# Mutating a minibinder against a Colwellia glycosyl transferase family protein

The target is a glycosyl transferase family 28 C-terminal domain-containing protein from an unclassified Colwellia.

Target sequence, possibly a single domain: MKIFTTVGNTRFDALFKEVDRIARGKNWNMTYQISDGSYIPDSGSYFRFTDNIDDCYENADVVITHGGAGTIFKLLKLRKKIIVILNSCRLDPHQAEIVNYINENSYGLACFELNQLEKLLHQVSEFSPRIYKDTPFLKAKEIVKILDII

Starting minibinder sequence: GKMLRYAREWAEEVNKGGLSYIDLSFSFPDLPSERLKEIVKIARKRLKGATTEEEIKEAFVNMIVDAMPVLLGRELSPEERERIRKKVERELAQ

Modelled complex:
């Protein structure tokens, strides 16, 4: 199983410590995008930033992310299995609402506390995510573009 | 045309109670959630109950005109509102 863990521009050492701990002794192919974090995982390859994040998404079987709406949307469009992490150390009401939305709709697995993550990683191979279909509201940006308002 | 199809789809989804500001945030990931929630409130207010083509066209025009100041983060002049209204009406007639 190929697992990509990514945090965008966020420093989230606690996430990488926990994923790295779980991955030790597993037969998993781990890749970590750690941003400017201080913790260096030793269970796989890592990098801080790349111009080719889309290749990492496409190569992964599972993506673990604390990404914002843009990252999550891209992964849902790619039909990726995702585990979305709530960062309780940096509570963002919008991030919490996104994590709940993903969970309630079964678009991915939601991790509300890092101590749940090992269980979620055991479950993810058998998880069948609901396919995120284009809702009419995804056309909002195209509507604004057609109207030449922005 | 494309704009009328979008207007029908938006009205149908609103009438089913399906609009979430999270979906709108996927189109505008840099907008504050409070502005996205206000846009959703406007869309619900204007589109709820619109079922015929003429009802949907008028509701959609009003929704766009009302939502645009929230999207742009500024008030619009009467001239700007009229220009936007004409553009939406033109696209709906396509």
């Amino acid at each position: 199983m190929k697992i990509f863990t990514t945090v965008g521009n966020t420093r989230f050492d606690a996430l990488f410590k926990e994923v790295d701990r779980i991955a030790r002794g597993k037969n998993w192919n781990m890749t970590y995008q750690i941003s400017d974090g201080s913790y260096i995982p030793d269970s796989g390859s890592y990098f801080r930033f790349t111009d080719n994040i889309d290749d990492c998404y496409e190569n992964a079987d599972v993506v673990i992310t604390h990404g914002g709406a843009g990252t999550i949307f891209k992964l849902l469009k790619l039909r990726k299995k995702i585990i979305v992490i709530l960062n309780s150390c940096r509570l963002d009401p919008h991030q919490a609402e996104i994590v709940n939305y993903i969970n309630e709709n079964s678009y991915g697995l939601a991790c509300f506390e890092l101590n749940q993550l090992e269980k979620l990683l055991h479950q993810v191979s058998e998880f069948s995510p609901r396919i995120y279909k284009d809702t009419p509201f995804l056309k909002a940006k195209e509507i604004v573009k057609i109207l030449d308002i922005i | 045309g494309k704009m009328l199809r979008y207007a029908r789809e938006w009205a149908e989804e609103v009438n089913k109670g399906g609009l979430s500001y999270i979906d709108l945030s996927f189109s505008f990931p840099d907008l504050p959630s409070e502005r996205l929630k206000e846009i959703v409130k406007i869309a619900r207010k204007r589109l709820k109950g619109a079922t015929t083509e003429e009802e949907i066209k008028e509701a959609f025009v009003n929704m766009i005109v009302d939502a645009m100041p929230v999207l742009l983060g500024r008030e619009l002049s009467p001239e700007e509102r009229e220009r936007i209204r004409k553009k939406v009406e033109r696209e709906l007639a396509q």

All structures and binding effects here are computed predictions, which only experiments could confirm.

## The binder's first two helices

Round 1 makes F26Y in the binder's second helix, where F26 nestles among the target's A69, F73, L76, Y132 and L138. Per the model, F26Y probably lowers affinity. Of those partners, the tyrosine keeps only F73, which binder I22 now also touches. The likely reason is that this largely nonpolar pocket accommodates an added hydroxyl poorly. The starting design remains the current lead, and each round builds on the lead until a predicted improvement replaces it.

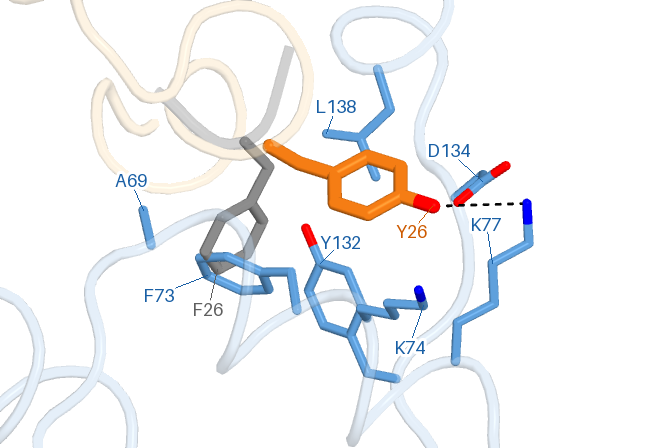
F26Y, with the old side chain in gray, the new one in orange, and target residues including A69, F73, Y132 and L138 in blue. Throughout, dashed lines are the polar contacts of just the one model drawn; the text follows the consensus of the predictions, so the two can differ.

Round 2 tries E13R in the first helix, where E13 rests against the target's P136 and F137. For E13R, the model expects binding to fall. The arginine only grazes P136, and binder W10 loses its packing against target P136 and A140. A long, positive side chain here may unsettle the neighbouring tryptophan.

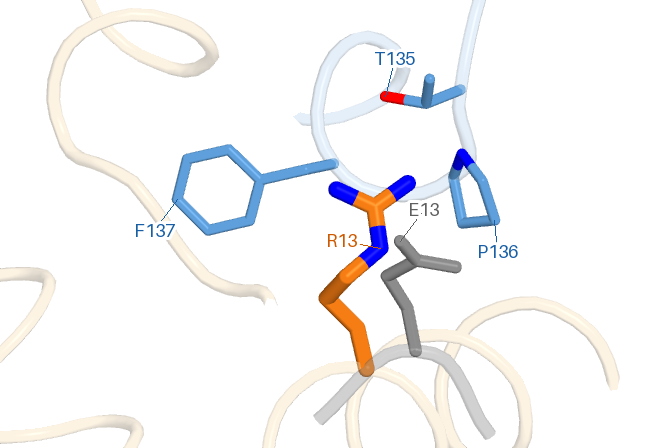
E13R beside the target's T135, P136 and F137.

Round 3 makes I22E/D23E in the second helix. I22 lies against the target's E97, I98 and Y101, while D23 hydrogen-bonds to target Y101 and Y132. The short version of the prediction: likely worse binding. E22 retains only Y101, and E23 turns toward the target's T135 and F137. Nearby contacts shift too, with binder Y21 letting go of target H94. Replacing a hydrophobic group with an acid beside target E97 is plausibly costly, though the two mutations cannot be judged separately.

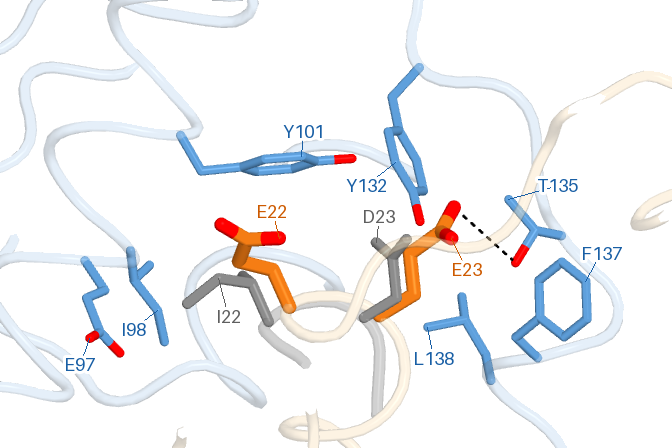
I22E/D23E with target residues including E97, I98, Y101, Y132 and T135.

Round 4 tests F26Y/P29Q. F26 occupies the pocket around target F73, and P29, in the following loop, just brushes target G70. Per the model, the pair probably weakens binding. Y26 touches the target's G70, F73 and L138 but misses A69, L76 and Y132, while Q29 stays as peripheral as the proline. Since F26Y alone also fares worse, the tyrosine is the likelier cause.

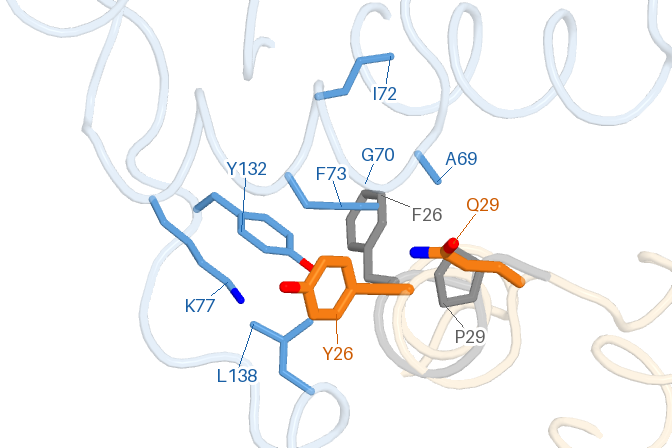
F26Y/P29Q near the target's A69, G70, F73 and L138.

## Along the target's C-terminal helix and tail

Round 5 makes L72E/R83A. L72, in the binder's fourth helix, touches target I149, while R83, in the fifth, has no lasting target contact. The model expects binding to hold. E72 only skims the target's I149 and I150, and A83 stays out of contact, suggesting that this edge contributes little. Neither mutation is kept.

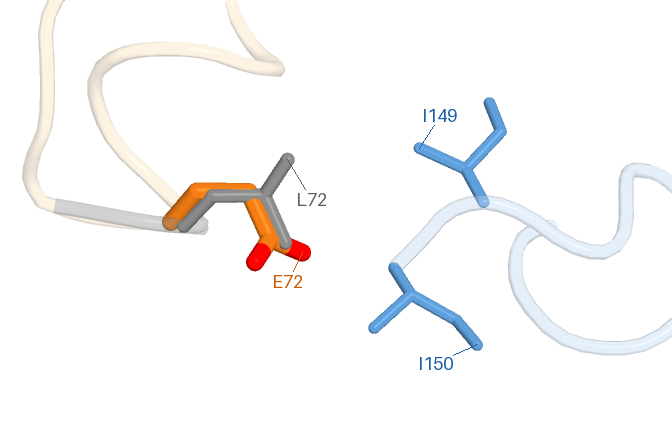
L72E beside the target's I149 and I150.

Round 6 tries Y6N/G18V. In the first helix, Y6 lies across the target's K139, E142 and I143 and hydrogen-bonds to E142. Binder loop residue G18 grazes target F137. In short, the prediction is likely worse binding. N6 reaches only K139, V18 makes no stable contact, and target F137 trades binder E13 for L24. Losing the broad aromatic surface at position 6 is a reasonable explanation, although replacing a flexible glycine could also matter.

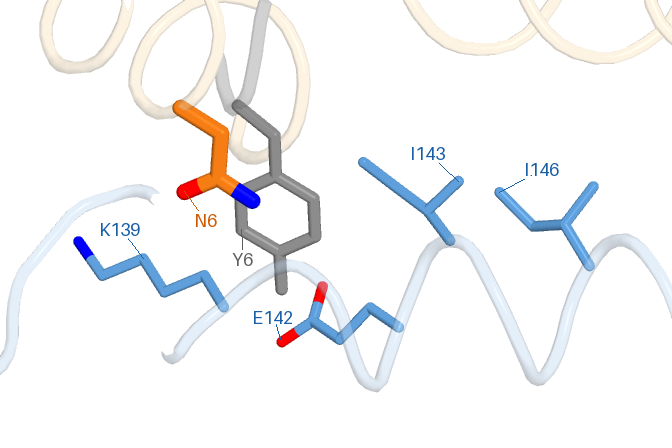
Y6N facing the target's K139, E142, I143 and I146.

Round 7 makes L72Y, again replacing the leucine that meets target I149. Per the model, L72Y probably does not alter affinity. The tyrosine leans on target I150 instead, and binder P29 settles against target A69 and G70. With both an acid and an aromatic ring tolerated, position 72 looks permissive. The current lead is unchanged.

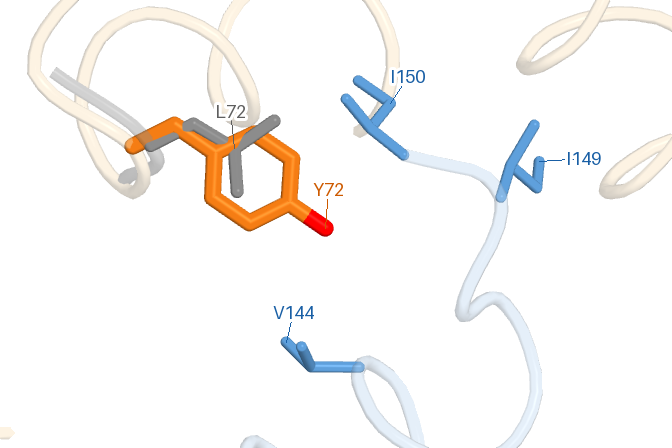
L72Y with the target's V144, I149 and I150.

Round 8 tests S27A at the end of the second helix, where S27 hydrogen-bonds to the backbone of the target's F137 and L138. For S27A, the model expects binding to rise. The alanine gives up those bonds and sits snugly against L138. A hydroxyl must shed water to enter an interface, and its new hydrogen bonds do not always repay that cost, so a small nonpolar group may be the better bargain here. The S27A design becomes the current lead.

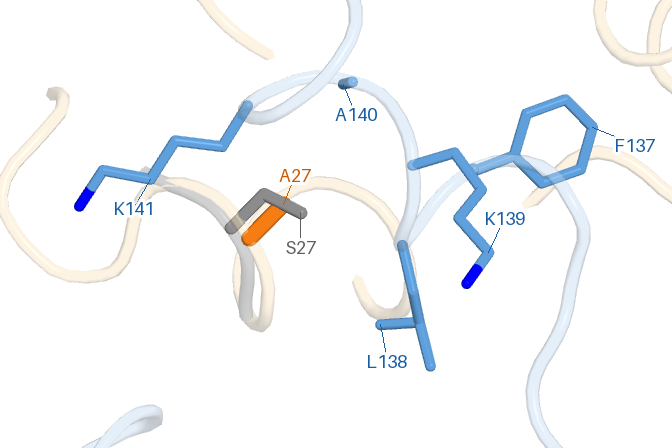
S27A beside the target segment from F137 to K141.

Round 9 makes Y6D, replacing the ring that spans the target's K139, E142 and I143. The short version from the model: likely much worse binding. Binder D6 and E9 both form salt bridges to K139, but position 6 loses E142 and I143, and binder M3 also loses I143. The charge pairs apparently cannot replace the packing, and aspartate may also be repelled by target E142.

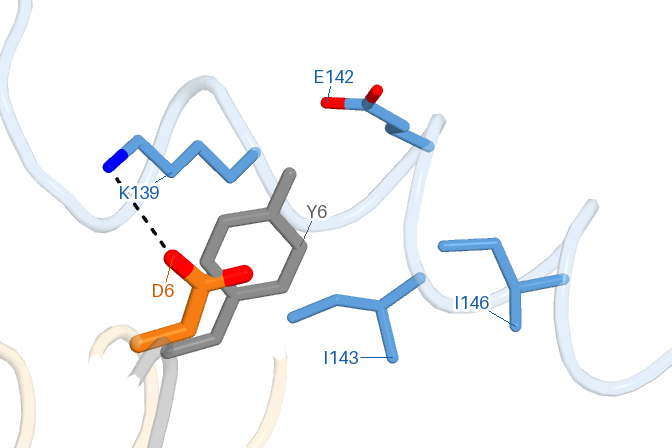
Y6D facing the target's K139, E142, I143 and I146.

## Around the target's F73, F137 and L147

Round 10 tries E13N/F26M. E13 meets the target's P136 and F137, and in the current lead F26 is surrounded by target A69, I72, F73, L76, Y101 and Y132. Per the model, the pair probably lowers affinity sharply. N13 keeps P136, while M26 touches only the target's F73 and L138. A flexible methionine seems to fill this pocket less well than a flat ring, though E13N may share the blame.

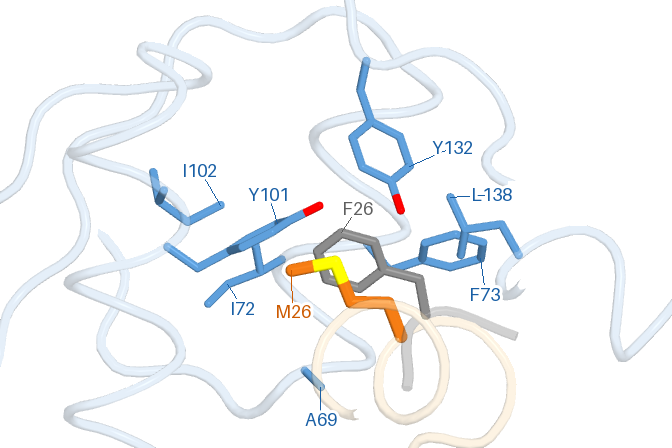
F26M among target residues including A69, I72, F73, Y101 and Y132.

Round 11 makes E13S/K87R. E13 borders the target's P136 and F137, and K87, in the fifth helix, touches target L147 and hydrogen-bonds to its backbone. The model expects binding to hold. S13 hardly reaches P136, while binder L24 picks up F137. R87 stays against L147 but bonds to the backbone of target I146. Unless the mutations offset each other, E13's own contacts appear dispensable, which points to arginine's size or charge as the trouble in round 2. The current lead stays.

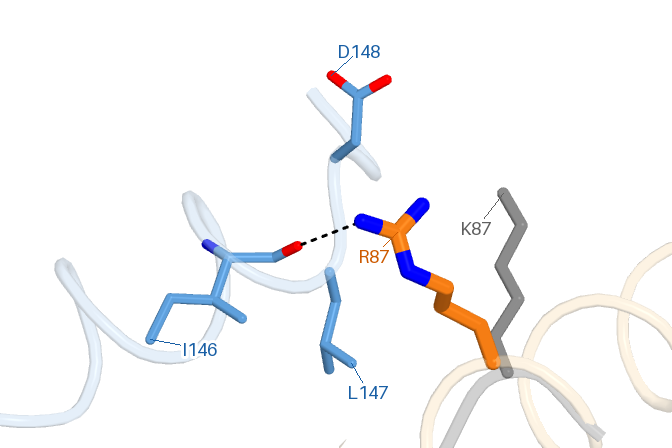
K87R beside the target's I146, L147 and D148.

## Facing the target's H94, E97 and Y101

Round 12 tests E13K/I22Q. E13 sits by the target's P136 and F137, and I22 by its E97, I98 and Y101. The prediction in brief: likely much worse binding. Neither new side chain can be placed with confidence, so contacts cannot explain the result. It does echo the earlier setbacks with a positive residue at 13 and a polar one at 22.

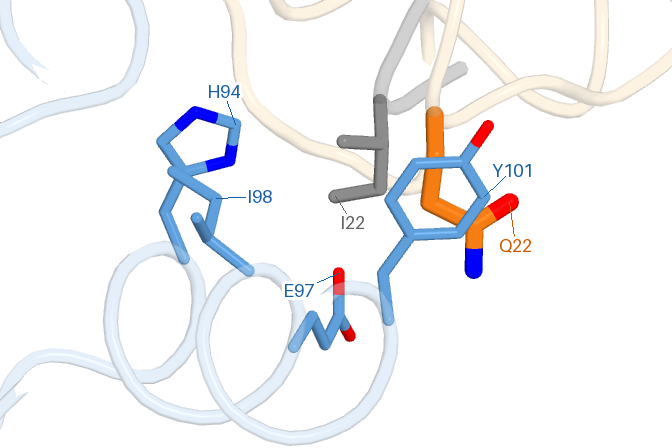
I22Q with the target's H94, E97, I98 and Y101.

Round 13 makes L19F/Y21F. Loop residue L19 touches target F137, while Y21, in the second helix, rests on and hydrogen-bonds to the target's H94 and E97. Per the model, affinity probably stays about the same. F19 keeps F137, and F21 retains only packing with E97. Binder D23 gains target F137 but loses its bond to target Y101. The hydrogen bonds of Y21 seem to add little, and the pair is not carried forward.

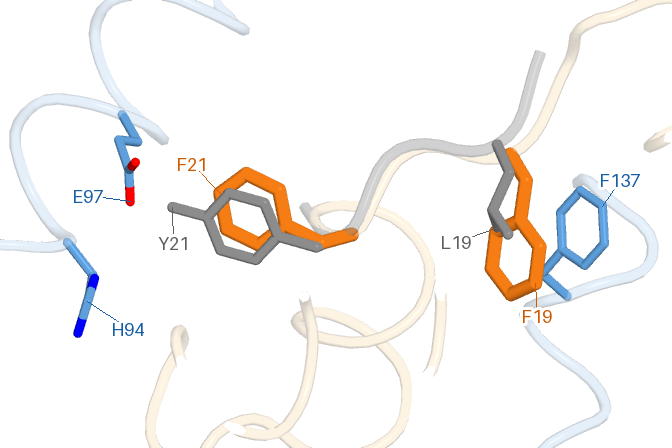
L19F/Y21F with the target's H94, E97 and F137.

Round 14 tries I22V/S33Y. I22 contacts the target's E97, I98 and Y101, and S33, in the third helix, contacts target H94. For I22V/S33Y, the model expects binding to rise. Valine preserves the isoleucine's partners, while Y33 spreads over the target's P93, H94 and E97. Hydrogen bonds from binder Y21 to target E97 and from binder D23 to target Y132 disappear. The ring's wider coverage may outweigh those losses, but neither mutation is tested alone. Both enter the current lead.

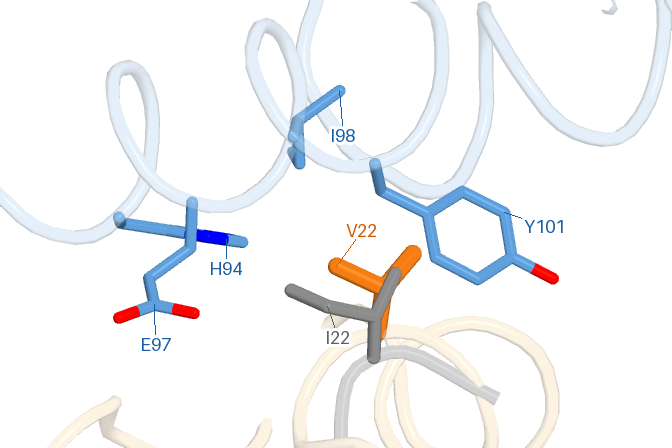
I22V against the target's H94, E97, I98 and Y101.

Round 15 makes L19F/Y21E. L19 touches target F137, and Y21 now lies against the target's H94 and E97, hydrogen-bonding only to H94. The short version of the prediction: likely better binding. F19 stays on F137, E21 has no persistent target contact, and binder K87 gains a hydrogen bond to the backbone of target D148. These contacts do not readily explain the gain. Round 13 cannot isolate the cause either, since it starts from a different lead. Both mutations are carried forward.

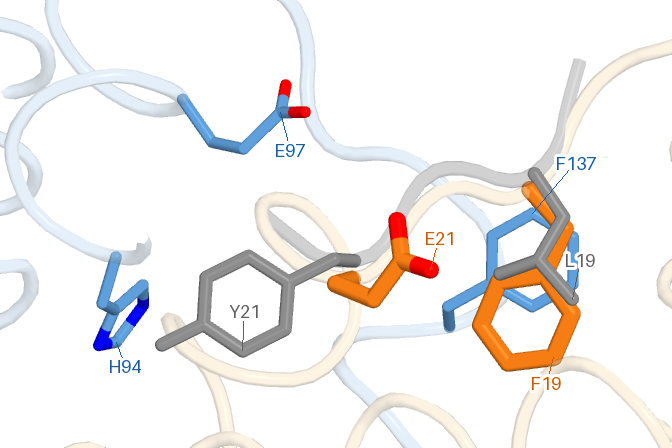
L19F/Y21E with the target's H94, E97 and F137.

## Beside the target's F137 to K141

Round 16 tests A27K/L36F. A27 is tucked against target L138, and L36, in the third helix, lightly brushes target H94. Per the model, the pair probably lowers affinity. K27 still meets L138, while F36 makes no steady contact. Some neighbours gain contacts, but binder V22, D23 and Y33 lose target I98, F137 and P93, respectively. A long, charged lysine may force the interface to readjust, although L36F could contribute. Neither is kept.

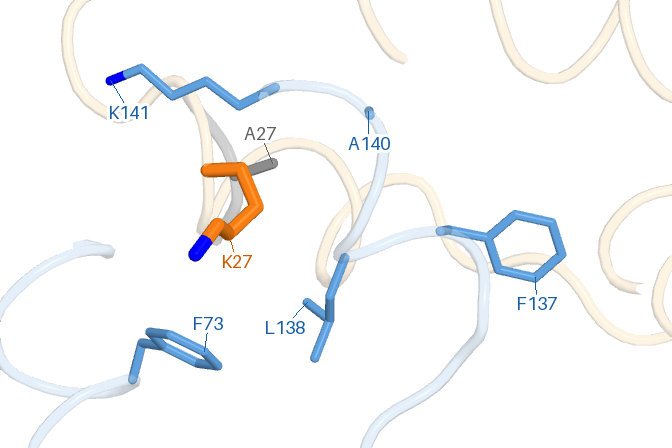
A27K among the target's F73, F137, L138, A140 and K141.

Round 17 makes D23I/F28Y. D23 hydrogen-bonds to target Y101 and touches target F137, while binder loop residue F28 lies on the target's A140 and K141. The model expects binding to fall steeply. I23 keeps F137, but its side chain cannot hydrogen-bond, and Y28 keeps the same partners as F28. Binder A27 loses target L138, binder K87 loses its bond to target L147, and binder Y33 trades target P93 for a bond to E97. Either the branched isoleucine or the added hydroxyl might disturb how the binder sits. The lost Y101 bond seems insufficient as an explanation, since round 13 loses it at no predicted cost. The current lead stands.

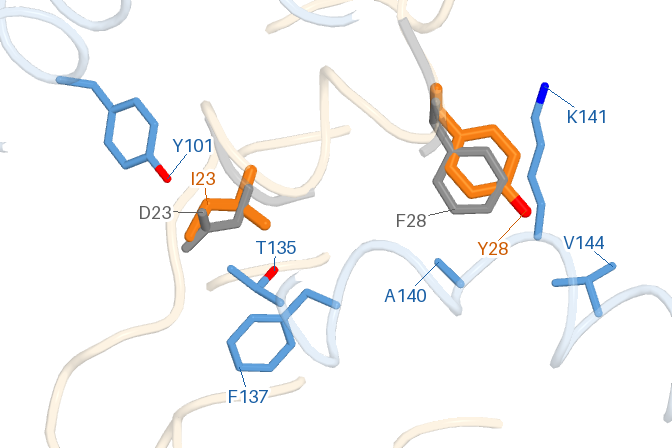
D23I/F28Y with target residues including Y101, F137, A140 and K141.

## What this target wants from a binder

The best design carries L19F/Y21E/I22V/S27A/S33Y. It is predicted to bind far better than the starting design, and its interface is modelled with confidence.

Final sequence: GKMLRYAREWAEEVNKGGFSEVDLSFAFPDLPYERLKEIVKIARKRLKGATTEEEIKEAFVNMIVDAMPVLLGRELSPEERERIRKKVERELAQ

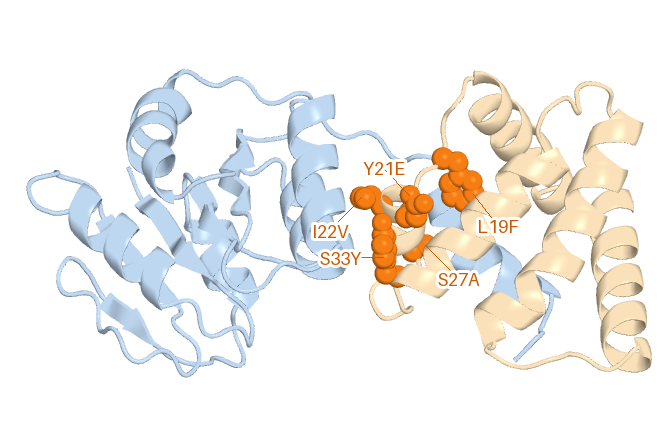
The final complex, with the target in pale blue, the binder in pale orange, and side chains that differ from the start as orange spheres.

The predictions favor well-fitted aromatic and nonpolar side chains at the heart of the interface. Single mutations give the clearest evidence: phenylalanine at binder position 26 for the pocket around target F73, tyrosine at 6 across target K139, E142 and I143, and a small alanine at 27 against target L138.

Paired mutations support a branched hydrophobic residue at 22, tyrosine at 33 over target P93, H94 and E97, and F19 together with E21. They also favor leaving D23 and F28 in place. Binder M3 and W10 lie along the target's C-terminal helix and look important, although neither is mutated. Positions 72 and 83 appear tolerant.

The predictions argue against tyrosine at 26, aspartate at 6 and arginine at 13. Less directly, they disfavor methionine at 26, asparagine at 6, polar residues at 22, and lysine at 13 or 27. On this surface, a close fit appears to matter more for predicted binding than an extra hydrogen bond or salt bridge.